Designing a minibinder for ribosomal protein uS8

How does a small helical protein cover a surface where charged groups sit right beside greasy ones? Burying a hydrophobic side chain is generally favorable, but taking water away from a charge is costly unless a partner replaces it. That is the problem posed by our site on small ribosomal subunit protein uS8.

Here is the target: MALSDSIGDFLTRIRNAQLAMHRATRVLFSKMNSSILEILKEEGYILDYEKQVVDNLPSFIVKLKYYEKSPVISDIVRVSKPGCRRYSKYKDISKAYNGLGIFIISTPKGVMTDYNAHKLKVGGEVLCRVF

And here is our starting binder, 78 residues long: SADRAFIIEYLRSAGNEELDGYAEEFRRALDEKRYDDVRKLFVEIFAVASEVDSYRARTELRAALHHLLNLINREERQ

A model of the two together, with the target as the first chain:
């Protein structure tokens, strides 16, 4: 059975694995999940990710990051949902956690952070926020 | 704590006068438990550090700031 909310499943798996203090977790492959993972890696929230086929399903193995035995990802929350999409102009995107976190945004110029969306002056769908 | 030492060394070793100036202010505010000042400094420090070396700030400094913030918030709830 295919999931109707691939991003939601992805975020939940990350959140649960971090709360359980696992070193890694598996998420299903998608282009969107790939883009989000790249941002999480570039932003220092995860150590790395790599493609694998697990049980004949294309997947990512996500290597989770900890600092002083605490999860680096303290909070990761879905914003835009299939039944309730959330769009914003670049000027209207508030700072995540006073600037200490990020929003991940799908824009016409690609999937990027709120900081980069502001620099490029592009708006889009606000996918999730991370702290 | 390891967070305090790491952040202060980060600020002093960045080769940037503005970041170096934050090191003593941050240390004093934290030692004096002026936690509202510390929270303001977190935001200012991260903003400046991100302009100086975005990659290092995101991959090294942010985690230390977040961890220390969580410790401060837990202490205040007691």
């Amino acid at each position: 059975m295919a999931l109707s909310d691939s991003i939601g499943d992805f975020l939940t798996r990350i959140r649960n694995a971090q709360l359980a203090m696992h070193r890694a977790t598996r998420v299903l492959f998608s282009k969107m999940n790939s883009s989000i993972l790249e941002i999480l890696k570039e932003e220092g929230y995860i150590l790395d990710y790599e493609k694998q086929v697990v049980d004949n399903l294309p997947s990512f193995i996500v290597k989770l990051k900890y600092y002083e035995k605490s999860p680096v990802i303290s909070d990761i929350v879905r914003v835009s949902k299939p039944g309730c999409r959330r769009y914003s102009k670049y000027k209207d995107i508030s700072k995540a956690y006073n600037g200490l976190g990020i929003f991940i945004i799908s824009t016409p110029k690609g999937v990027m952070t709120d900081y980069n969306a502001h620099k490029l002056k592009v708006g889009g769908e606000v996918l999730c926020r991370v702290f | 704590s390891a967070d305090r030492a790491f952040i202060i060394e980060y600020l002093r070793s960045a080769g940037n006068e503005e970041l170096d100036g934050y090191a003593e202010e941050f240390r004093r505010a934290l030692d004096e438990k002026r936690y509202d000042d510390v929270r303001k400094l977190f935001v200012e420090i991260f903003a400046v550090a991100s302009e100086v070396d975005s990659y290092r700030a995101r991959t090294e400094l942010r985690a230390a700031l977040h961890h220390l913030l969580n410790l401060i918030n837990r202490e205040e709830r007691q």

The target offers acidic E42, E43 and E68, basic K65, the tyrosines Y45, Y67 and Y115, and hydrophobic L100 and F131. The binder faces them mainly with helices 3 and 4. Every verdict on binding here is computed from a predicted structure, and nothing is measured. We compare each mutant with the baseline, the best design so far, from which it is made.

1. We begin in binder helix 3 with F46->N. Computed binding goes down sharply. In the baseline, the phenylalanine rests against L100 in a target loop, while the mutant cannot be placed on the target with any confidence. A small polar amide is presumably a poor substitute for an aromatic ring next to leucine, so we keep F46.

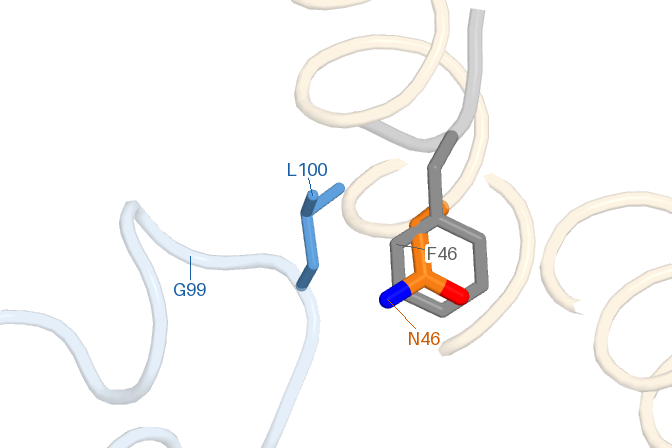
Binder F46->N beside target G99 and L100, with the old side chain in gray, the new one in orange and target residues in blue. In every panel, a dashed line is a polar contact in that particular model; the text follows the consensus of the predictions, so the two can differ.

2. Now take two substitutions in helix 4, R58->E and N70->H. Together they are predicted to be strongly deleterious. Binder R58 forms a salt bridge with target E43 and a hydrogen bond to the backbone of target E42, whereas binder N70 only grazes target S74. Putting an acid among acids is a plausible cause, but the mutant gives no reliable complex, and we cannot separate the two changes.

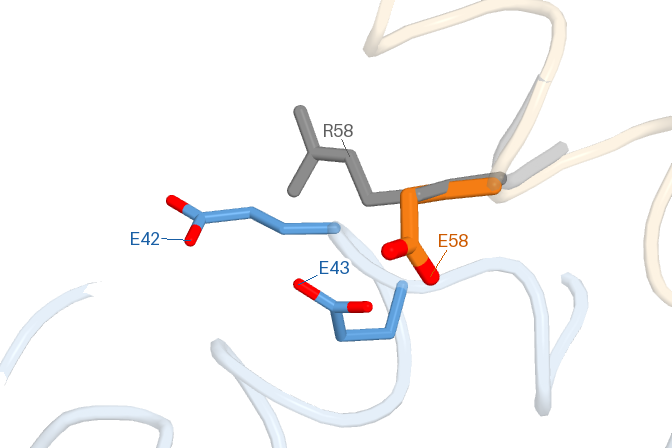
Binder R58->E with target E42 and E43.

3. What about R58->Y on its own? This brings a large drop in computed binding, and the model finds no convincing docking. Tyrosine keeps some bulk and can donate a hydrogen bond, but it has no positive charge to offer target E43. That suggests the arginine's charge and reach matter, and it stays.

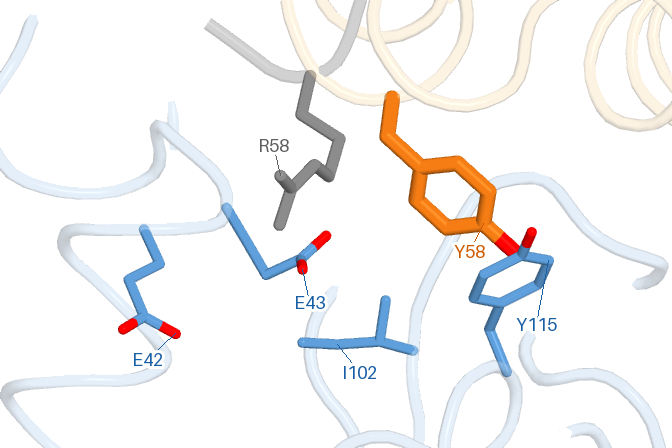
Binder R58->Y with target E42, E43, I102 and Y115.

4. Back in helix 3, we have S50->R. Computed binding goes up. The serine has no lasting contact with the target, but arginine reaches across to form a salt bridge with target E43 and lie against target Y115. Binder R62 also gains a hydrogen bond to the backbone of target L100. A long, positive side chain seems well matched to an acid beside an aromatic ring. This mutant becomes the baseline.

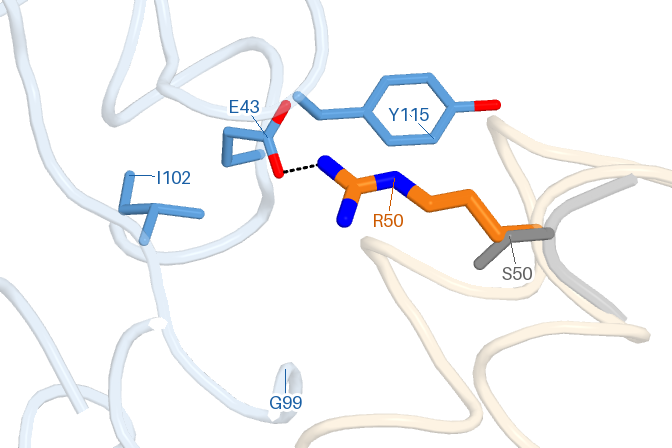
Binder S50->R with target E43, G99, I102 and Y115.

5. Next, R62->E and H67->E place two acids on helix 4. The pair is predicted to be highly deleterious, with no trustworthy bound arrangement. Binder R62 normally pairs with target E43, hydrogen bonds to the target backbone at E43 and L100, and both touches and hydrogen bonds to target Y45. Binder H67 lies against target Y67 and E68. Each new glutamate could therefore meet a like charge, and either might be responsible.

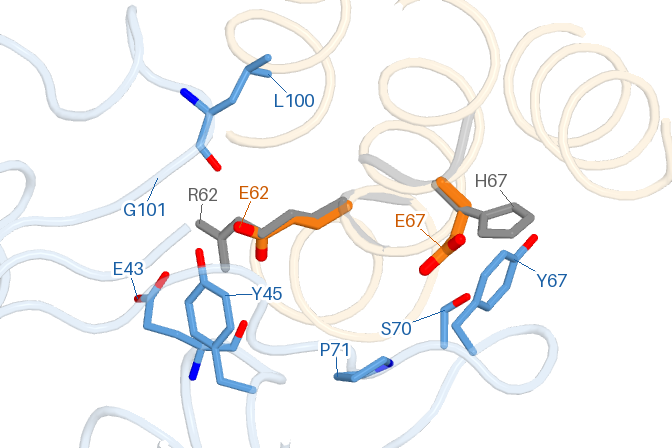
Binder R62->E and H67->E among target residues including E43, Y45, Y67 and L100.

6. This mutant combines R50->T in helix 3 with H66->W in helix 4, and computed binding falls a long way. Threonine is probably too short to preserve the arginine's contacts with target E43 and Y115. Tryptophan may crowd the spot where histidine meets target L100 and F131 and hydrogen bonds to that leucine's backbone. Without a dependable structure, both explanations remain open. The baseline stands.

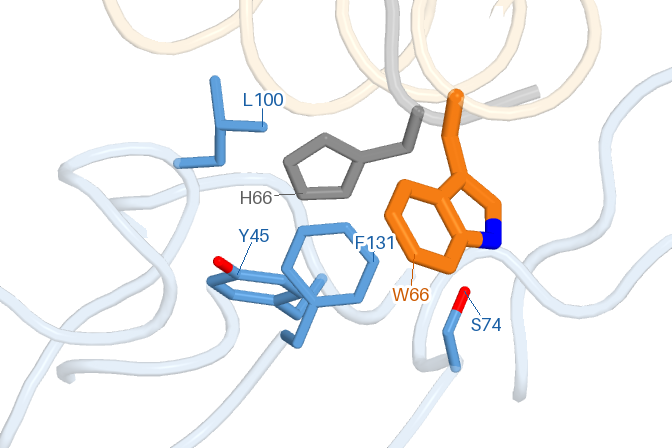
Binder H66->W with target Y45, S74, L100 and F131.

7. Consider T59->E in helix 4, which is predicted to be deleterious. The threonine's backbone hydrogen bonds to target K65, and in the mutant a salt bridge to the same lysine replaces that bond. The contacts alone don't explain the loss. Perhaps an exposed ion pair, competing with water, is worth less than the backbone bond. We retain T59.

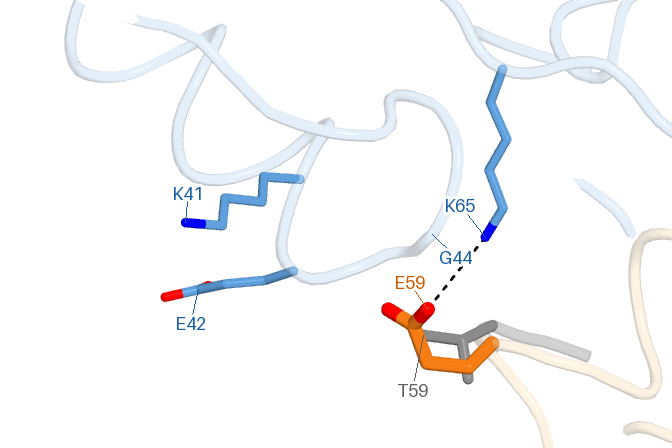
Binder T59->E with target K41, E42, G44 and K65.

8. Staying on helix 4, we pair A63->E with H66->L. Computed binding goes down steeply, and the binder's placement becomes uncertain. The alanine sits against target Y67, where a larger, charged group could be costly to bury. Leucine might suit target L100 and F131, but it cannot make the histidine's hydrogen bond. We cannot assign the blame, and neither substitution is kept.

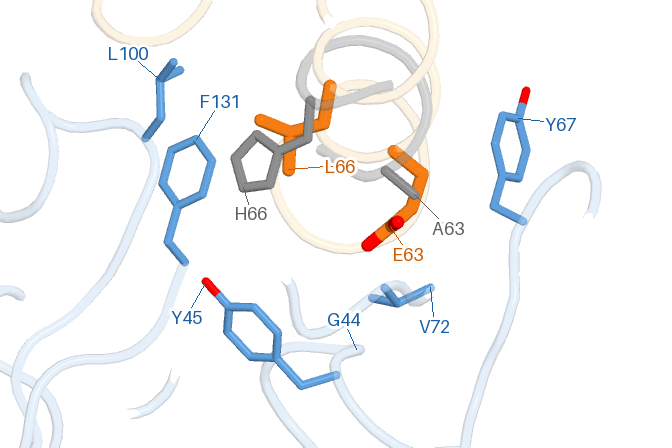
Binder A63->E and H66->L among target residues including Y67, V72, L100 and F131.

9. With A63->P alone, the prediction is neutral. Proline keeps the contact with target Y67 and adds target V72, while binder H67 and N70 gain hydrogen bonds to target S70 and S74, respectively. A compact nonpolar residue apparently fits here, though proline's strain on a helix may cancel what it adds. The baseline keeps alanine.

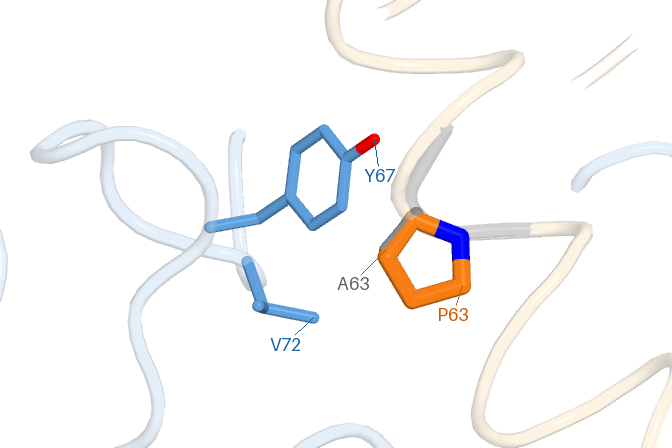
Binder A63->P with target Y67 and V72.

10. At the same position, A63->W lowers computed binding. Tryptophan touches more of the target, spreading from Y67 to G44, Y45 and V72. But look at its neighbors on the binder: T59 loses its backbone bond to target K65, R62 loses its bond to target L100, and A64 comes away from target Y67. The large ring probably wedges the helix out of its seat, and it is not carried forward.

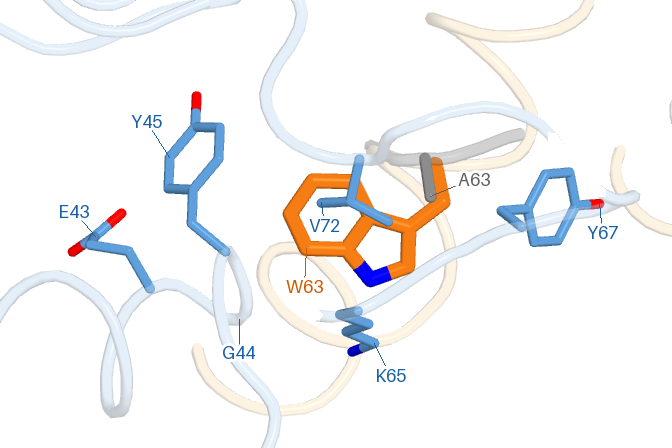
Binder A63->W among target residues including G44, Y45, Y67 and V72.

11. One turn along helix 4, H66->V is predicted to be beneficial. Valine gives up the histidine's hydrogen bond and packing with target L100 but stays against target F131. Meanwhile, binder A63 picks up target V72, and binder V43 loses touch with target L100. The gain is not obvious from these contacts. One reading is that a compact hydrophobic group settles beside the phenylalanine without the cost of burying a polar ring. V66 joins R50 in the baseline.

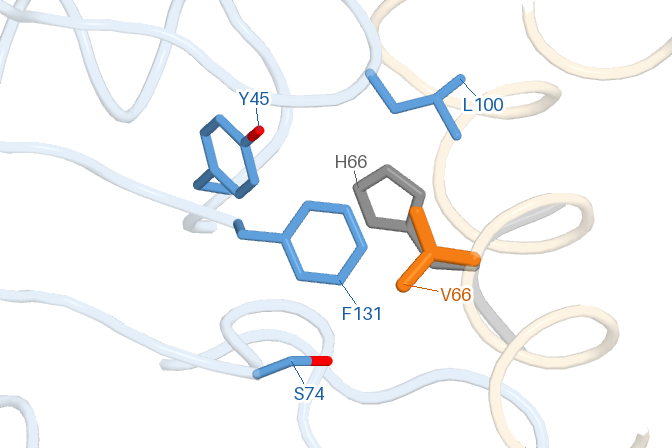
Binder H66->V with target Y45, S74, L100 and F131.

12. On this background comes A63->F, and computed binding goes down. Phenylalanine adds target G44 and Y45 to the alanine's partners, target Y67 and V72, and binder T59 now meets target G44. However, binder R62 loses its hydrogen bond to target Y45. As with tryptophan, extra bulk seems to disturb the polar contacts nearby, so alanine stays.

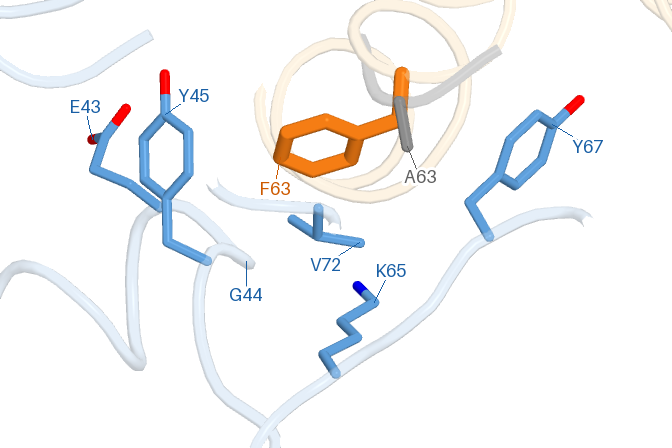
Binder A63->F among target residues including G44, Y45, Y67 and V72.

13. Now we combine D3->A in helix 1 with V52->L in helix 3. Computed binding is essentially unchanged. The aspartate's hydrogen bond to target Y67 gives way to nonpolar contact with that residue and a backbone hydrogen bond to target E68. Binder position 52 has no steady partner in either form. Hydrogen bonds also appear from binder H67 to target E68 and from binder N70 to target S74, without a net benefit. The baseline does not move.

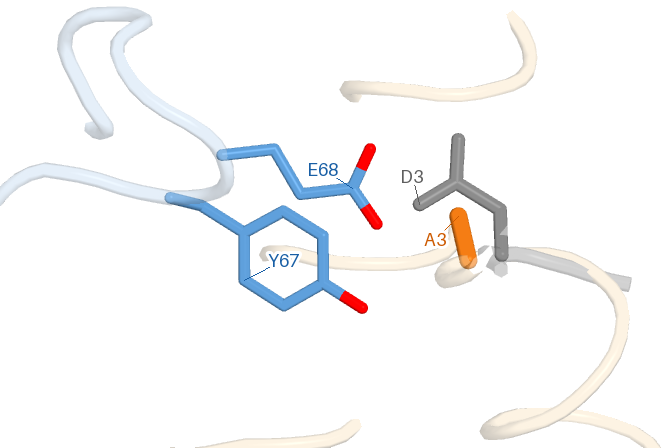
Binder D3->A with target Y67 and E68.

14. Here D3->A comes with F42->M in helix 3, and the combination is predicted to be beneficial. Binder A3 leans on target Y67, and binder N70 hydrogen bonds to target S74. The methionine, like the phenylalanine before it, only brushes target L100. Both new contacts also occur in the previous, neutral mutant, so they don't explain the difference. A flexible methionine might ease the binder's own packing, but neither substitution is tested alone. Both enter the baseline.

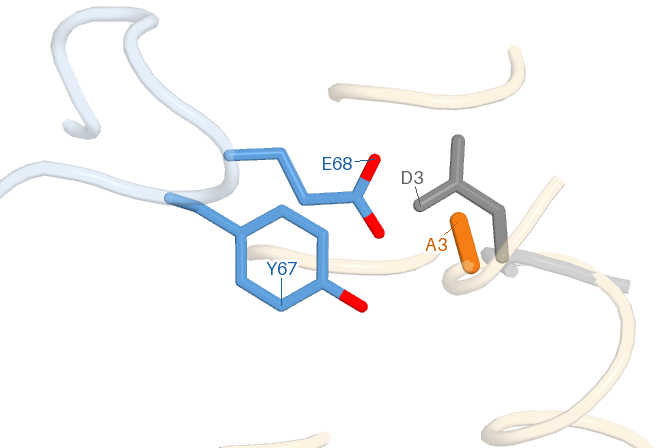
Target Y67 and E68 beside binder D3->A.

15. We return to R58->Y in helix 4, now on the current baseline. Computed binding goes down. Tyrosine hydrogen bonds to target E43, but the salt bridge and the bond to the backbone of target E42 are gone. Binder T59 trades its bond to target K65 for contact with target E43 and G44, and binder E60 pairs with that lysine instead. The penalty is milder than in mutant 3, perhaps because the intervening substitutions steady the interface, but arginine is still preferred.

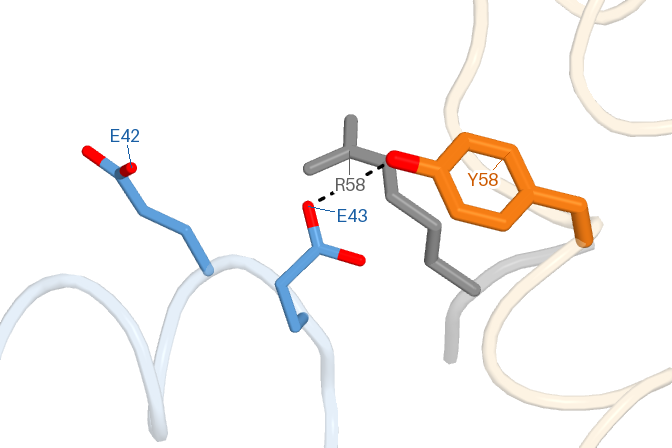
Binder R58->Y with target E42 and E43.

16. In helix 1, A3->Y is predicted to be deleterious. Tyrosine covers target E68 as well as Y67, and binder A2 also meets that glutamate. Binder H67 leaves target E68, touching target S70 and hydrogen bonding to the backbone of target P71. The ring may be pushing this edge of the interface into a less favorable arrangement, so we keep alanine.

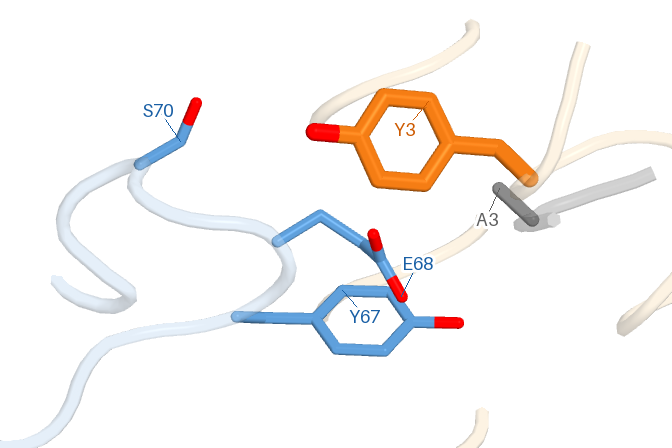
Binder A3->Y with target Y67, E68 and S70.

The best design overall is mutant 14, which carries D3->A, F42->M, S50->R and H66->V. Its computed binding is far better than that of the start, and its interface is modelled with confidence.

Here is its sequence: SAARAFIIEYLRSAGNEELDGYAEEFRRALDEKRYDDVRKLMVEIFAVAREVDSYRARTELRAALVHLLNLINREERQ

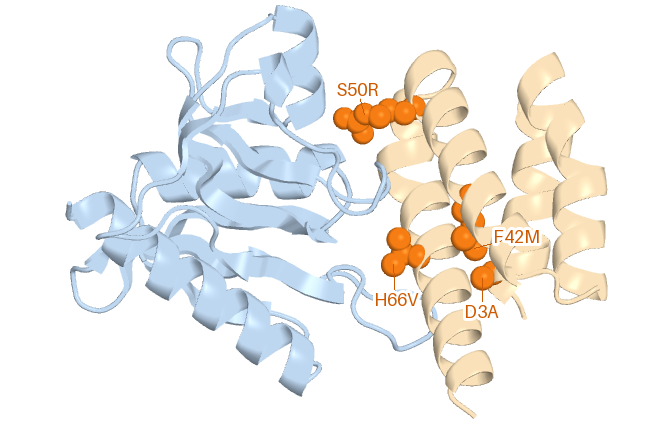
The whole final complex, with the target in pale blue, the binder in pale orange and side chains that differ from the start as orange spheres.

So what does this target want? The predictions favor long, positive side chains around target E43, supplied by binder R50, R58 and R62. Those arginines also reach the target's backbone and its tyrosines Y45 and Y115. Beside them, the predictions favor hydrophobic cover, with binder F46 on target L100 and a compact V66 on target F131.

Against target Y67, small nonpolar residues fare best: alanine at binder position 3, favored in company with M42, and alanine or proline at binder position 63. The favored design also keeps hydrogen bonds from binder E51, the T59 backbone and N70 to target Y115, K65 and S74, respectively.

The predictions argue against acids on the contact face of helix 4, although most are tested in pairs. They also disfavor a small polar residue at binder position 46 and aromatic rings at binder positions 3, 58 and 63. A side chain that touches more of the target can still lower computed binding, so always check what its neighbors give up.